A binder to the UPF0033 domain-containing protein from Betaproteobacteria faced a problem of mixed chemistry: a largely helical site where nonpolar side chains lay among lysines, an arginine and an aspartate. Covering the former without stranding the charges is the difficulty of such a surface. All structures and binding changes described here were computed, and none was measured in the laboratory.

Target sequence: MSENPIEVELDAIGQKCPMPLLSTKKALRNIEKGQILKIIATDKNAVKDLKAFCEYTDHEFIDDRSENETFIIRILKG

Starting 81-residue minibinder: GDDLSAEELLALFLQLMRRFLSQVFEFADENGLPLSKEAFRAFMSASYQKFEPFLKKNPTKEAVEDFARAAQRFFIALVLD

A model of the two together, with the target as the first chain:
Amino acid sequence: MSENPIEVELDAIGQKCPMPLLSTKKALRNIEKGQILKIIATDKNAVKDLKAFCEYTDHEFIDDRSENETFIIRILKG
Amino acid sequence: GDDLSAEELLALFLQLMRRFLSQVFEFADENGLPLSKEAFRAFMSASYQKFEPFLKKNPTKEAVEDFARAAQRFFIALVLD
């Protein structure tokens, strides 16, 4: 029994602006509409950048949280 | 505000955008993404035209960095394919 994962993870740890955005754009190209991209980032600007990115696109910003200077961000592929 | 002169703030903006576009071209090449020199030049020209009046009203290092970051987000979302 095989099915597409609901969530796909992107490791953006250590990436600095603009690399989390670029990596996210690439990852979103490679997943299907309705899948969720989970981004793990350490750049303090990543949340703001990814929110703005979603506002410009058909992708939907779901949520974010922080854990020990790591940001976990989820985007729905639009 | 900041102690930087208008010339130093302009140089900072150009440095930030040059570094950004070097990173974007390298990323595009590695990932087979189309990115033309014409699109880049048009984007830089438009950004510079908006930057000049912005700088007069916001002559600080932080404001210049914020302006550059906003331009970069726009480019990645809407210009880069």

Every change below was made in the binder.

## Design 1: R73A

R73, in helix 3, lay against target L21 and A52 and formed a salt bridge with target D49. Its alanine variant was predicted to bind more strongly than the starting design and became the current lead. A73 only grazed the target, but binder I76 gained packing on target K25 and F53, and binder D66 paired with target K48. Removing the long side chain probably let the helix settle closer.

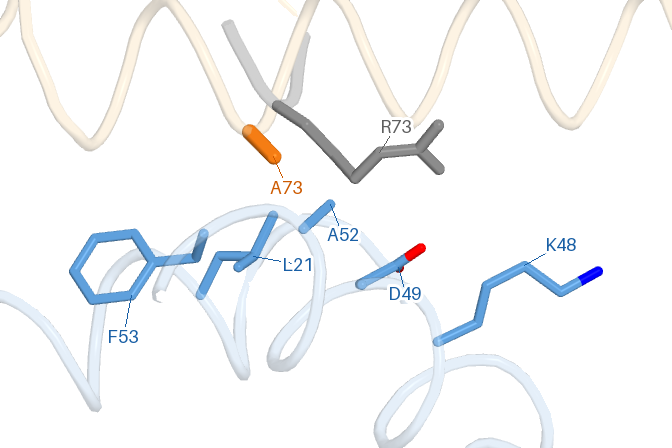
R73A beside target L21, K48, D49, A52 and F53, with the old side chain gray, the new one orange and target residues blue. Throughout, dashed lines are the polar contacts of just the one model drawn; some don't hold up in repeat predictions, and the text doesn't count them.

## Design 2: Q72N, L78N, L80Y

Q72 skimmed target C17 and P18, L78 packed on target Y56, and L80 made a backbone hydrogen bond to target K25. Against the current lead, this variant was predicted to be the weaker binder. N72 remained marginal, N78 hardly reached Y56, and Y80 packed on K25 without the hydrogen bond. Lost nonpolar cover on Y56 may have contributed.

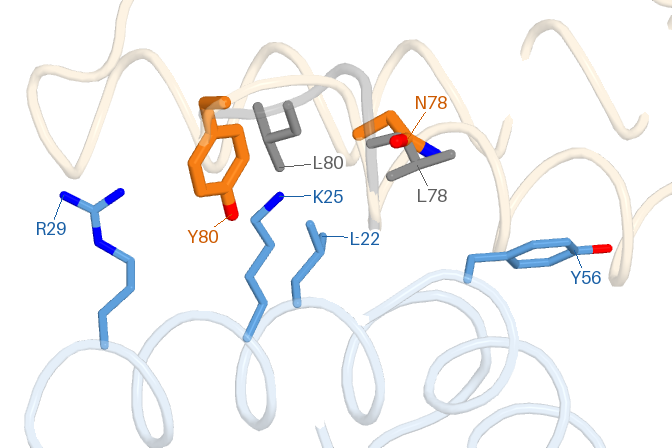
L80Y and L78N with target L22, K25, R29 and Y56.

## Design 3: F20Y, R69P, F74L

F20 rested on target P18 and F74 on target Y56, while R69 engaged target C17, N45 and D49. The modelled consequence was severe impairment, and no reliable bound arrangement emerged. Proline was the natural suspect, since it disrupts helices and cannot form a salt bridge to D49, but it was not tested alone.

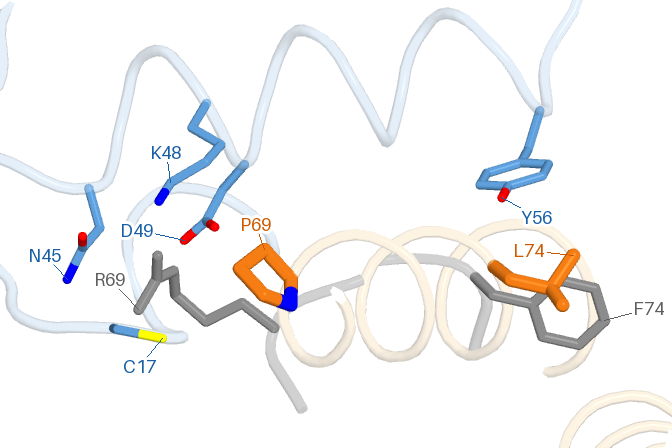
R69P and F74L with target C17, N45, K48, D49 and Y56.

## Design 4: V24E

V24, in helix 1, packed on target L22. The glutamate variant looked far worse than the current lead in prediction and could not be placed confidently on the target. A carboxylate beside a leucine would probably lose water without gaining a partner.

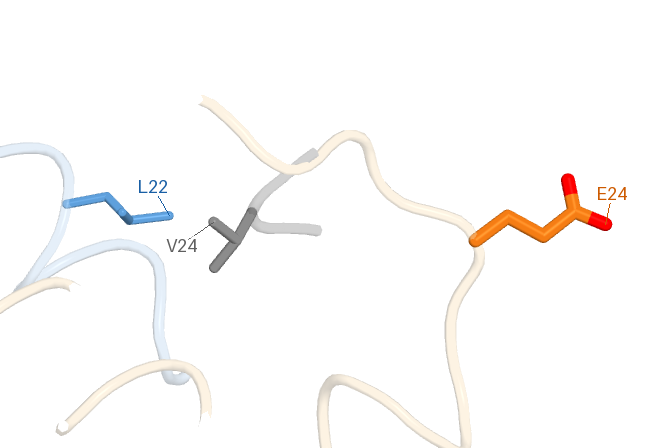
V24E, laid onto the earlier design's pose, beside target L22.

## Design 5: N31D, E62Q, L78Y

N31 hydrogen-bonded to target K26, E62 had no stable contact, and L78 lay on target Y56. The variant was computed to bind much less strongly. D31 formed a salt bridge with K26 and Y78 hydrogen-bonded to the Y56 backbone, while binder D81 lost its backbone bond to target R29. These contacts did not readily explain so large a drop.

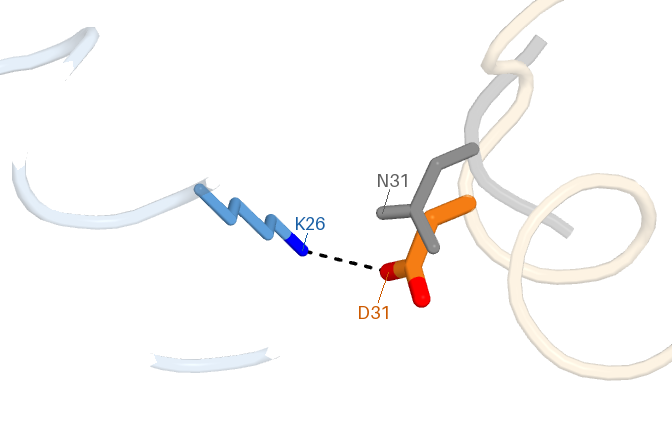
N31D beside target K26.

## Design 6: E62K, R69K, D81N

E62 stood clear of the target, R69 touched target C17 and bonded to N45 and D49, and D81 made a backbone hydrogen bond to target R29. The current lead was expected to be the stronger binder. K69 kept the salt bridge but lost C17 and the N45 hydrogen bond, K62 approached target K48, and N81 only brushed R29. Charge repulsion and the loss of arginine's branched hydrogen-bonding group were both plausible costs.

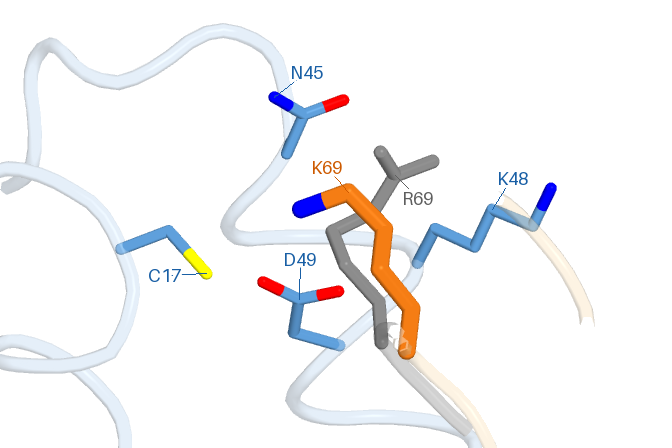
R69K with target C17, N45, K48 and D49.

## Design 7: A70K

A70, in helix 3, grazed target Y56. Lysine there had no net effect on predicted binding and was not kept. It reached Y56 just as faintly, suggesting a position at the rim.

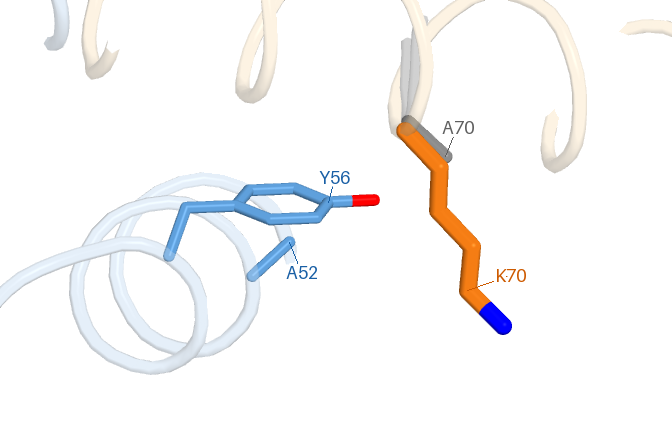
A70K with target A52 and Y56.

## Design 8: L33M, F74K

The loop residue L33 had no lasting contact in the current lead, and F74 packed on target Y56. This variant looked like a better binder in the model and took over the lead. M33 packed on target R29, and K74 still lay against Y56. Flexible methionine may have suited the arginine's hydrocarbon stem, and lysine's own stem could cover a ring, though the credit could not be divided.

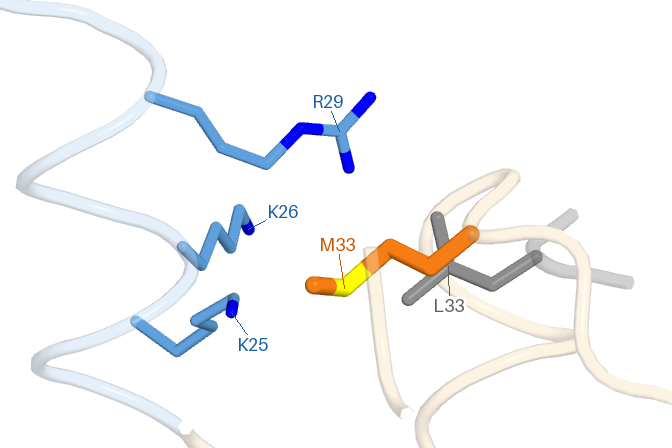
L33M with target K25, K26 and R29.

## Design 9: F27L

F27, in helix 1, spanned target M19, L22 and K26. The leucine variant was predicted to bind far less strongly. L27 kept M19 and L22 but missed K26, and binder M33 came away from target R29. The broad ring apparently supplied a reach that leucine lacked.

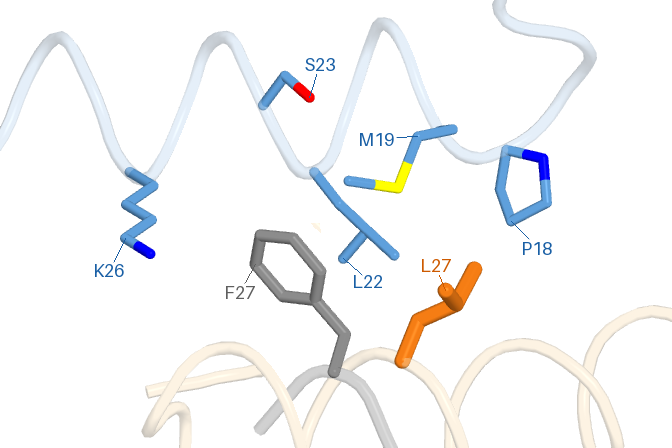
F27L with target P18, M19, L22, S23 and K26.

## Design 10: A70K

In the current lead, A70 had no steady hold on the target. Retested here, the lysine variant was modelled as an equally good binder and was set aside. Its glancing contact with target Y56 seemed to add little.

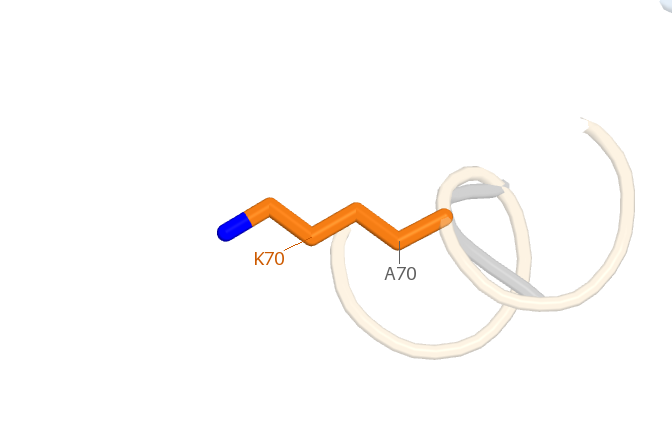
A70K, with no target residue near enough to draw.

## Design 11: V24I, I76L

V24 now only brushed target L22, whereas I76 packed among target L21, L22, K25 and F53. A large impairment of predicted binding followed. I24 made no stable contact, and L76 lost its packing on K25, which binder L80 took up. Binder A73 also left target L21, and A77 lost its backbone bond to K25. Leucine's different branching may have displaced helix 3, although the bulkier I24 could have shared the blame.

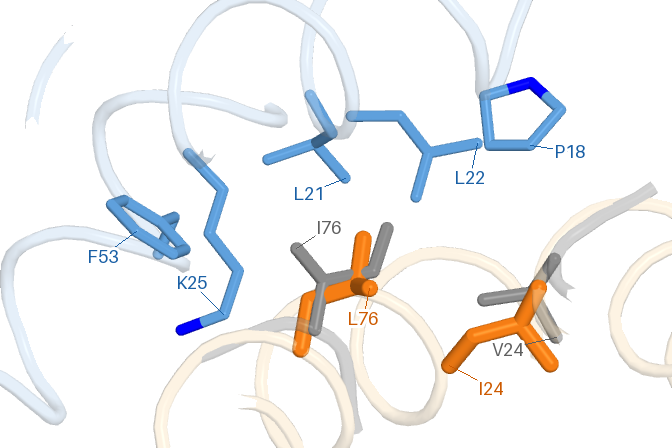
I76L and V24I with target P18, L21, L22, K25 and F53.

## Design 12: L21R, I76V, D81N

The binder's L21 made no regular contact, I76 sat among target L21, L22, K25 and F53, and D81 skimmed target K25 and R29. The variant looked better than the current lead in prediction and replaced it. R21 stayed off the target, V76 kept all of isoleucine's contacts, N81 made a backbone hydrogen bond to R29, and binder R69 added packing on target D49. Valine, smaller but also β-branched, may have fitted more easily. No change was isolated, and D81N had also appeared in the weaker design 6.

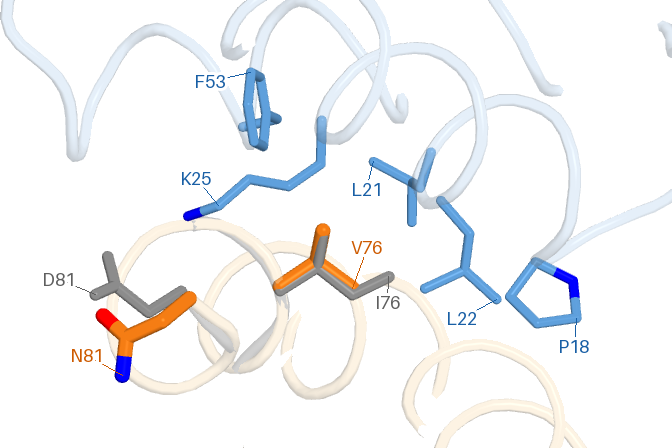
I76V and D81N with target P18, L21, L22, K25 and F53.

## Design 13: V24T, E26Q

V24 lightly touched target L22, and E26 had no persistent contact. The variant was computed to bind about as strongly as the current lead, which stayed. T24 packed on L22, while Q26 remained uninvolved. Threonine's valine-like shape and lack of charge probably explained why it was tolerated where glutamate was not.

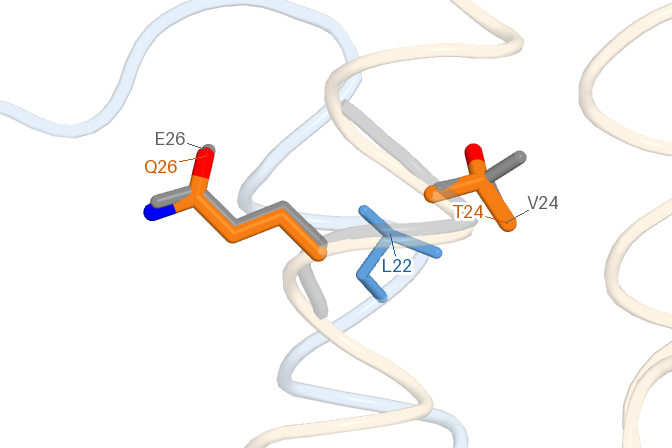
V24T and E26Q with target L22.

## Design 14: L16R, E52L

Neither L16 in helix 1 nor E52 in helix 2 engaged the target. The variant was predicted to be an equally good binder and was not adopted. Both replacements also stayed outside the interface.

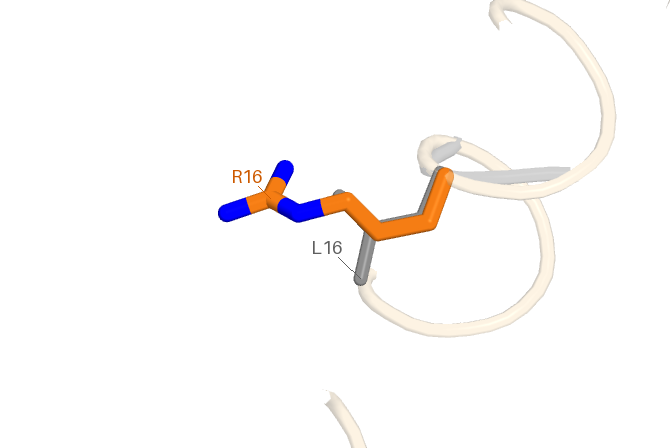
L16R, with no target residue within drawing range.

## Design 15: A6R, D29R, A70K

The binder's A6, D29 and A70 all lacked steady contacts. Modelled binding was essentially unchanged, and the current lead stood. The added positive charges found no partners, probably lying too far away to matter.

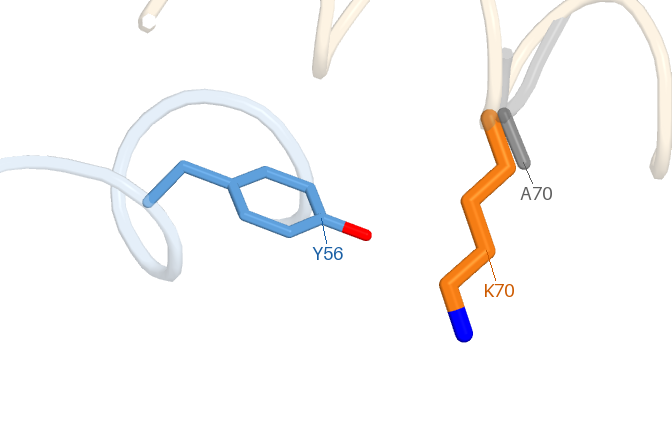
A70K with target Y56.

## Design 16: D3V, K37R, A68S

D3, K37 and A68 held no part of the target. The variant looked neither better nor worse in prediction and was left behind. Its new side chains likewise formed no lasting contacts.

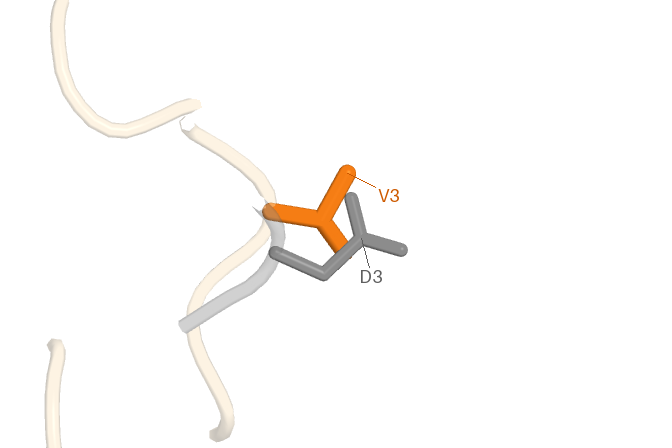
D3V, with no target residue close enough to show.

## Design 17: E7K, L35A, V79H

E7, L35 and V79 made no consistent target contact. The variant was expected to bind about as strongly as the current lead and did not replace it. The new residues stayed clear of the target. Binder V24 gained packing on target L22, and M33 on target K25 and K26, without evident benefit.

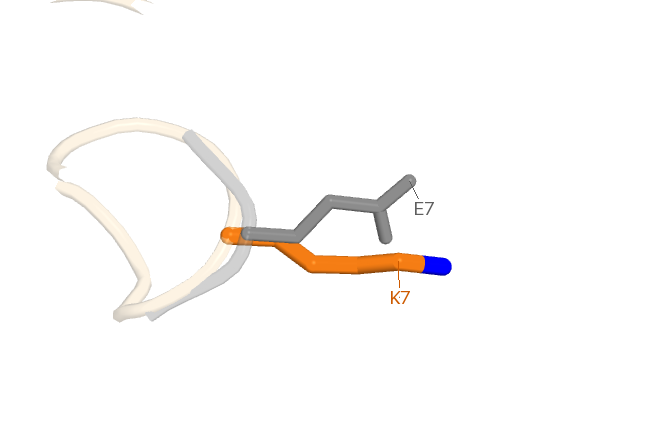
E7K, with no target residue drawn nearby.

## What the site asked of a binder

Design 12 was the best overall, carrying L21R, L33M, R73A, F74K, I76V and D81N. It had a confidently modelled interface and was predicted to bind far better than the starting design.

Final sequence: GDDLSAEELLALFLQLMRRFRSQVFEFADENGMPLSKEAFRAFMSASYQKFEPFLKKNPTKEAVEDFARAAQAKFVALVLN

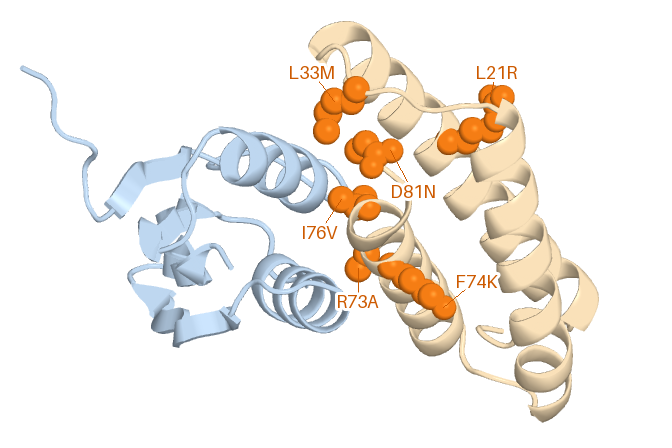
The final complex, with the target pale blue, the binder pale orange and side chains differing from the start as orange spheres.

The predictions favored compact nonpolar side chains where helix 3 met the target's L21, L22, A52 and F53: alanine at binder positions 73 and 77, and valine at 76. Binder K74 and L78 covered target Y56, R69 bonded to target N45 and D49, and D66 paired with target K48. Backbone hydrogen bonds held the binder's C-terminal end to target K25 and R29.

On helix 1, they favored phenylalanine at 27, across target M19, L22 and K26, and a small, uncharged side chain at 24. Binder F20 and Q23 lay on target P18, N31 bonded to target K26, and M33 rested on target R29.

The clearest things to avoid were arginine at binder position 73, glutamate at 24 and leucine at 27. Leucine at 76 and replacements of R69 or L78 were also suspect, though seen only alongside other changes. Changes confined to positions outside the interface left predicted binding about where it was.